Scientist: The target is an acyl-CoA thioesterase from Alphaproteobacteria: MARNAPPPYEALPALAWRTDVRVRFSDCDPAGIVYFARYFDMLNGVVEDWFSAALGLDYHAFIRDRRVGLGYAHAGIDYARPGRMGETLTFVPLVERIGGGSLTLSVPAYAGGEGALVARLVVATTDLDRHRSIPLPEDLRAAVEAYQEHCR

The starting minibinder has 89 residues: SSLKLNLDAFENPYTLIEFRFSKENKDWFLLQKELFKESLKEYGEEAAKNPDKKVKIEVEETGDSIEAEIEVEEGGIVREYIIKLTLVN

Where do they meet?

Colleague: The binder's first strand pairs with the target's backbone from Ala73 to Tyr79. The binder's opening loop and first helix help cover the target's aromatic Tyr35, Phe36, Phe40, Tyr72 and Tyr79. All structures and binding effects here are computed, not measured.

Scientist: What happens with leucine in place of Ser1 and tryptophan in place of Asn89, at the binder's ends?

Colleague: Predicted binding is about the same. Leu1 only grazes the target. Trp89 rests against target Arg3 and Asp78, but binder Ser22 and Val88 lose Arg3, suggesting an even trade. The parent sequence, our running best, changes only when a candidate improves on it.

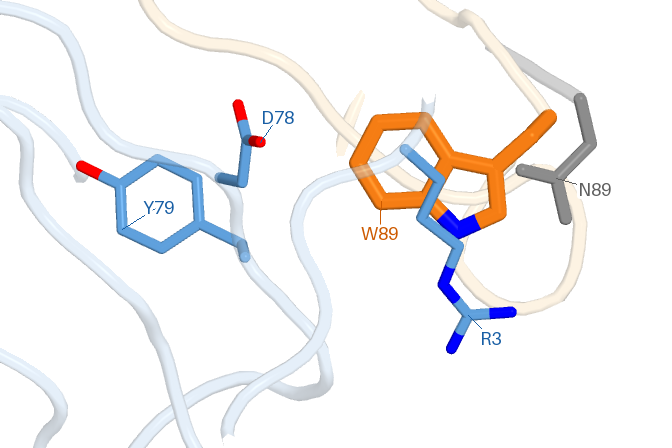
Tryptophan (orange) in place of Asn89 (gray), with target Arg3, Asp78 and Tyr79 (blue). Here and below, any dashes link polar atoms that lie close in one sampled model; the text goes by what most predictions agree on, which may be fewer bonds.

Scientist: And glutamine in place of Asn12, with leucine in place of Phe21?

Colleague: Little change is expected. In the loop, Gln12 exchanges a hydrogen bond to target Tyr72's backbone for contact with Ala73. On the strand, the smaller Leu21 keeps target Tyr79 but loses Phe36, apparently a dispensable contact.

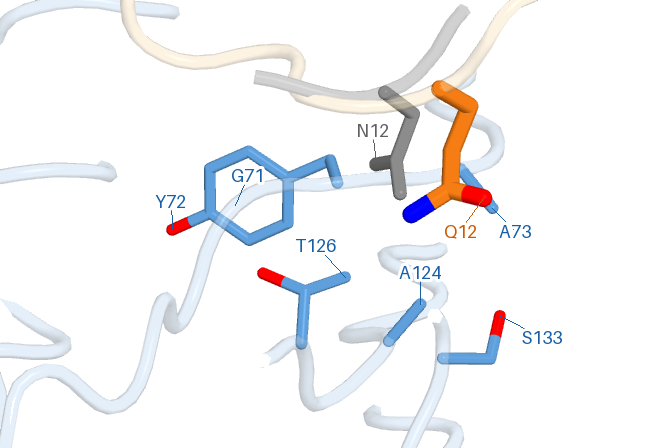
Glutamine in place of Asn12, with target Gly71, Tyr72 and Ala73.

Scientist: What about arginine in place of Leu3, serine in place of Leu16, asparagine in place of Arg20 and glutamate in place of Ile77?

Colleague: Predicted binding holds steady. Binder positions 3 and 77 still meet target Tyr35 and His131, respectively. Ser16 and Asn20 preserve strand pairing, which uses backbone atoms, and Asn20 replaces the salt bridge to target Asp78 with a hydrogen bond.

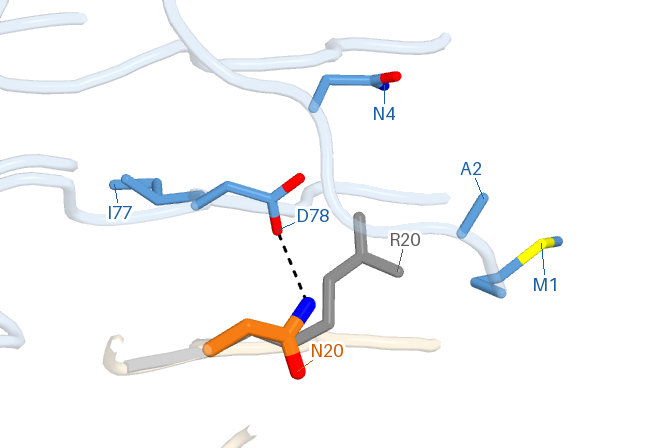
Asparagine in place of Arg20, with target Met1, Ile77 and Asp78.

Scientist: Suppose a candidate has alanine in place of Ser22, phenylalanine in place of Leu35, serine in place of Phe36 and asparagine in place of Ser39.

Colleague: That is expected to hurt. On the helix, Ser36 loses target Phe36, and Asn39 loses the hydrogen bond to target Tyr35. Phe35 shifts from target Asp29 and Tyr35 to Phe36, while Ala22 scarcely reaches target Arg3. A looser helix contact may be responsible, though no edit is isolated.

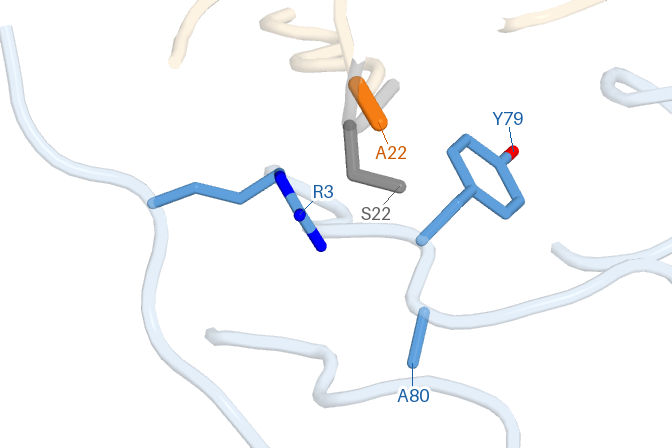
Alanine in place of Ser22, with target Arg3, Tyr79 and Ala80.

Scientist: On the first strand, how about tryptophan in place of Phe19 and glutamate in place of Arg20?

Colleague: Predicted binding is weaker. Trp19 adds contact with target Phe40 and a hydrogen bond to Tyr79, but Glu20 puts a negative charge beside target Asp78, where arginine forms a salt bridge. Repulsion is a plausible cause, and tryptophan's bulk could contribute.

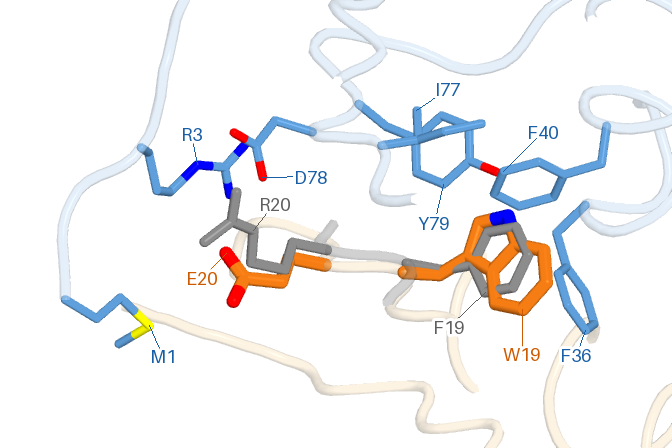
Glutamate in place of Arg20 and tryptophan in place of Phe19, with target Phe40, Asp78 and Tyr79.

Scientist: And glutamate in place of Leu16, with leucine in place of Phe19?

Colleague: The prediction hardly moves. Glu16 keeps its backbone pairing, although it stops packing against target His74 and binder Glu18 loses its hydrogen bond there. Leu19 retains target Phe36, Ile77 and Tyr79 and adds Phe40, so an aromatic ring seems optional.

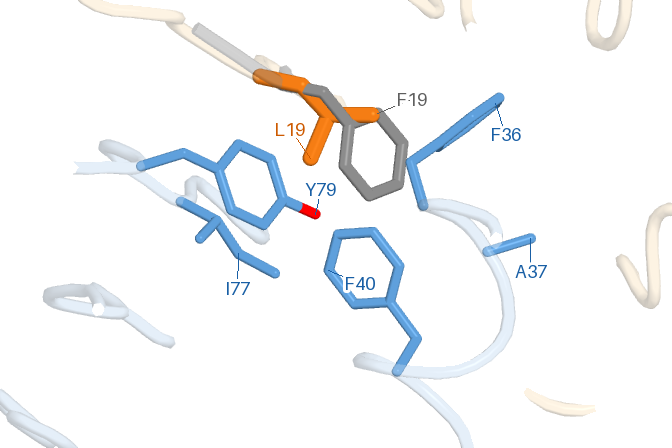
Leucine in place of Phe19, with target Phe36, Phe40, Ile77 and Tyr79.

Scientist: What comes of tryptophan in place of Asn25 and glutamate in place of Val88?

Colleague: Predicted binding stays similar. Trp25, in a loop, keeps the hydrogen bond to target Ala80 and adds packing against Arg81 and Pro82. Glu88, on the fourth strand, forms a salt bridge with target Arg3. Losses elsewhere, including binder Trp28 against target Tyr39, may offset these gains.

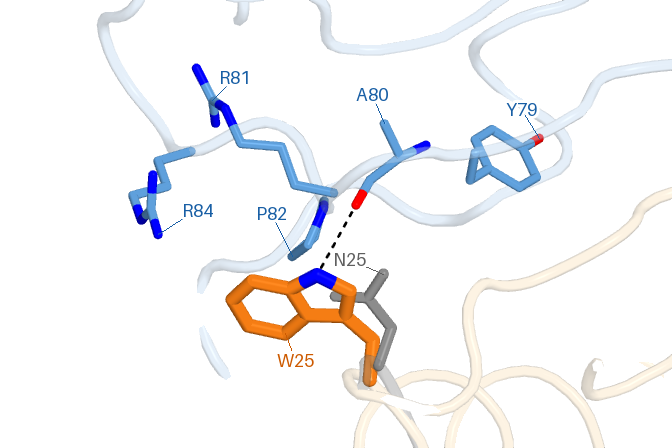
Tryptophan in place of Asn25, with target Ala80, Arg81 and Pro82.

Scientist: How do lysine in place of Tyr14 and histidine in place of Phe19 fare?

Colleague: They are expected to help, and both enter the parent sequence. Position 14 only brushes target Ala73 either way. His19 gives up target Ile77, sits against Phe36, Phe40 and Tyr79, and hydrogen-bonds to Tyr79. Binder Asn6 also gains a hydrogen bond to target Asp41. A compact polar ring may suit this aromatic patch, but tryptophan makes the Tyr79 bond too, and Lys14 could share the credit.

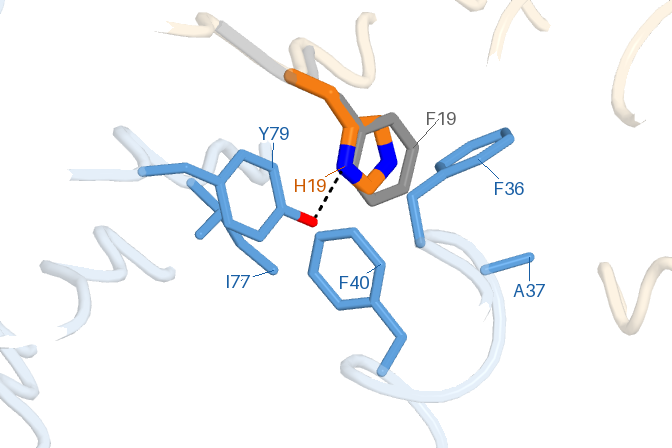
Histidine in place of Phe19, with target Phe36, Phe40 and Tyr79.

Scientist: Consider aspartate in place of Ser1, glycine in place of Ser2, leucine in place of Glu11 and tyrosine in place of Leu35.

Colleague: No real difference is predicted. The three loop positions have little or no target contact before or after. On the helix, tyrosine covers target Asp29 and Tyr35 as leucine does, while binder Gln32 loses its hydrogen bond to that aspartate.

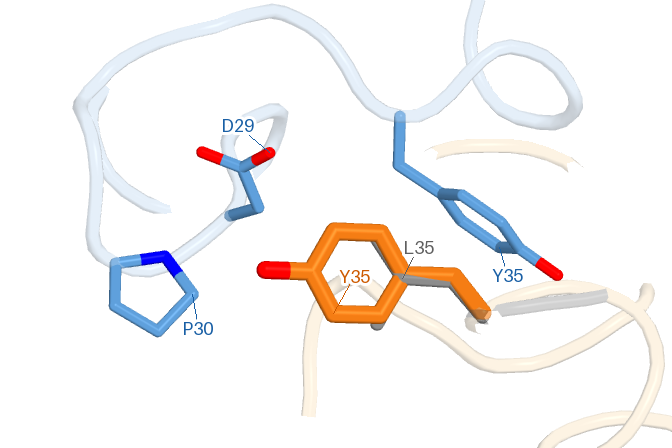
Tyrosine in place of Leu35, with target Asp29, Pro30 and Tyr35.

Scientist: What about threonine in place of Lys4, isoleucine in place of Ala9, glutamate in place of Lys23 and glutamate in place of Gln32?

Colleague: Predicted binding is stronger, and all four carry forward. In the loop, Thr4 gains a backbone hydrogen bond to target Arg38, and Ile9 reaches target Phe40 and Asn44, where alanine makes scant contact. Position 23 stays off the interface. Glu32 keeps a bond to target Phe36's backbone but trades the one to Asp29 for a like-charge approach. The loop's gains may outweigh that repulsion.

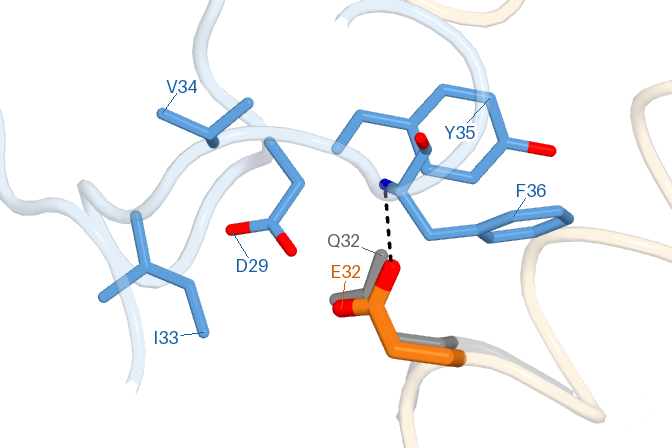
Glutamate in place of Gln32, with target Asp29, Tyr35 and Phe36.

Scientist: And asparagine in place of Glu11, with lysine in place of Glu69?

Colleague: This pair is expected to help and joins the parent sequence. Position 11 still only skims the target, and position 69, on the third strand, has no lasting contact. Binder Glu18 gains packing against target His74, but the contacts don't clearly explain the improvement.

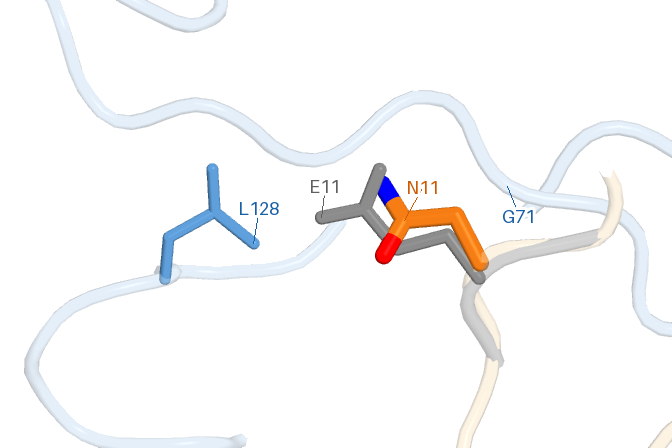
Asparagine in place of Glu11, with target Gly71 and Leu128.

Scientist: Take asparagine in place of Lys14, phenylalanine in place of Thr15, methionine in place of Phe36 and tryptophan in place of Val88.

Colleague: Predicted binding is much weaker. Phe15 lacks threonine's hydroxyl and loses its hydrogen bond to target Tyr72's backbone. Binder Phe10 also loses its backbone bond to Tyr72 and its packing against target Phe40. Asn14 loses only marginal contacts, and Met36 and Trp88 keep their partners, so disruption around Tyr72 is the likelier cause.

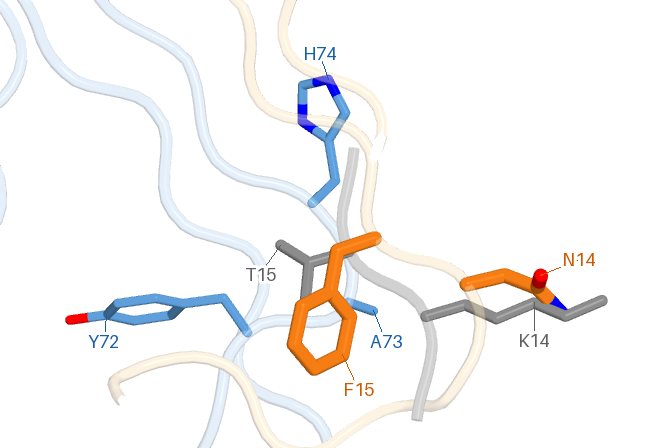
Phenylalanine in place of Thr15 and asparagine in place of Lys14, with target Tyr72, Ala73 and His74.

Scientist: In the opening loop, what about asparagine in place of Ser2 and leucine in place of Phe10?

Colleague: They are expected to hurt. Asn2 gains hydrogen bonds to the target backbone at Phe25 and Cys28. Leu10 holds target Tyr72 but loses Phe40 and Ala75, and binder Asn6 loses its bond to target Asp41. Leucine may be too small to span this patch.

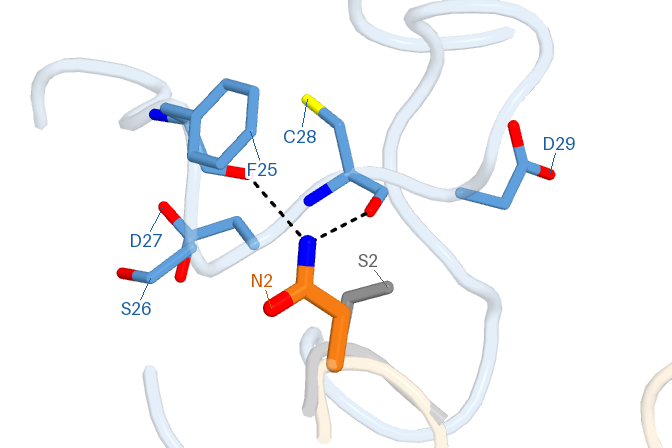
Asparagine in place of Ser2, with target Phe25, Ser26 and Cys28.

Scientist: And tryptophan in place of Phe10, with isoleucine in place of Val88?

Colleague: Much weaker binding is predicted. Trp10 keeps phenylalanine's packing partners but loses the backbone bond to target Tyr72, and binder Thr15 stops packing there. The larger ring may displace the loop, though Ile88 also loses target Arg3.

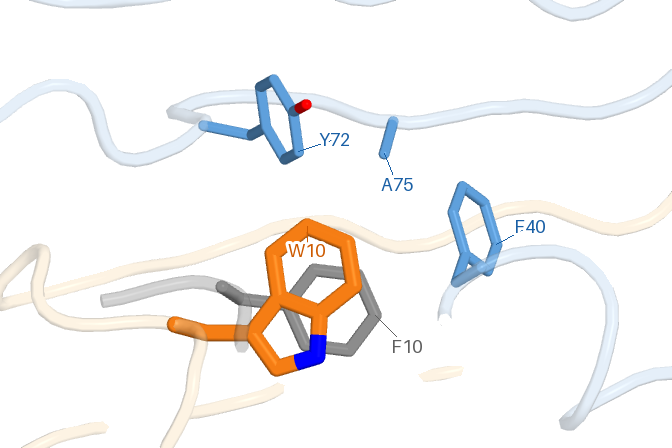
Tryptophan in place of Phe10, with target Phe40, Tyr72 and Ala75.

Scientist: What follows from lysine in place of Asn6 and methionine in place of Arg20?

Colleague: Predicted binding is weaker. Lys6 turns a hydrogen bond with target Asp41 into a salt bridge. Met20 keeps the strand pairing but loses the salt bridge to target Asp78 and a hydrogen bond to Ala2. Given the asparagine and glutamate candidates, position 20 seems to favor a complementary polar partner for Asp78.

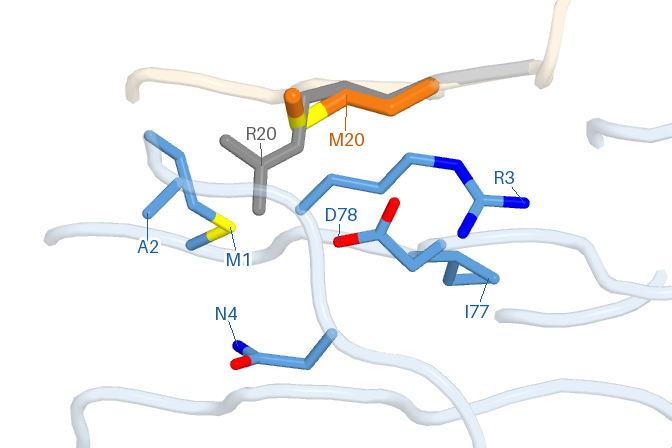
Methionine in place of Arg20, with target Met1, Ala2 and Asp78.

Scientist: How about phenylalanine in place of Asn6 and aspartate in place of Glu18?

Colleague: That is expected to hurt greatly. The shorter Asp18 keeps its hydrogen bonds but stops packing against target His74. Phe6 leaves target Asp41 for Phe40, which binder Ile9 loses. Binder Leu3 also loses target Tyr35, and binder Phe10 its backbone bond to target Tyr72, suggesting a displaced loop.

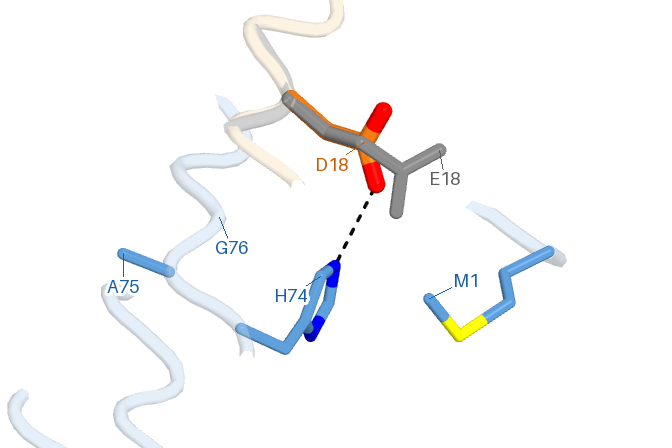
Aspartate in place of Glu18, with target His74, Ala75 and Gly76.

Scientist: Which candidate is best overall?

Colleague: The one carrying Thr4, Ile9, Asn11, Lys14, His19, Glu23, Glu32 and Lys69: SSLTLNLDIFNNPKTLIEHRFSEENKDWFLLEKELFKESLKEYGEEAAKNPDKKVKIEVEETGDSIEAKIEVEEGGIVREYIIKLTLVN

Its predicted binding is much stronger than the starting design's, and its interface is modelled with confidence.

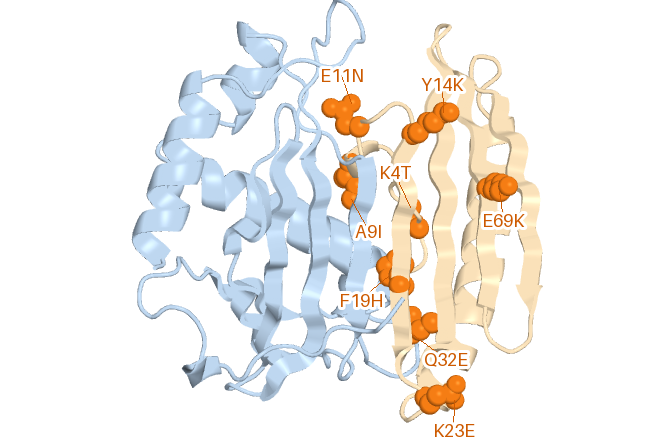
The final complex, with the target pale blue, the binder pale orange and side chains that differ from the start as orange spheres.

Scientist: So what does this target want from a binder?

Colleague: The predictions favor a strand paired with target Ala73 through Tyr79. Along it, they favor Glu18 against target His74, a compact ring such as His19 among the aromatics, and a positive or hydrogen-bonding residue at 20 facing target Asp78. On the binder's helix, they support keeping hydrophobic Trp28 and Phe36, plus Ser39's hydroxyl for target Tyr35.

In and beside the opening loop, they favor Asn6 for target Asp41, hydrophobic Ile9 and Phe10 over target Phe40, and Thr15 against target Tyr72. Because edits come in groups, these preferences are inferences. The predictions argue against an acidic or nonpolar residue at 20, leucine or tryptophan at 10, and phenylalanine at 6 or 15. Above all, they favor preserving the backbone bond between binder position 10 and target Tyr72, which disappears in every candidate with much weaker predicted binding.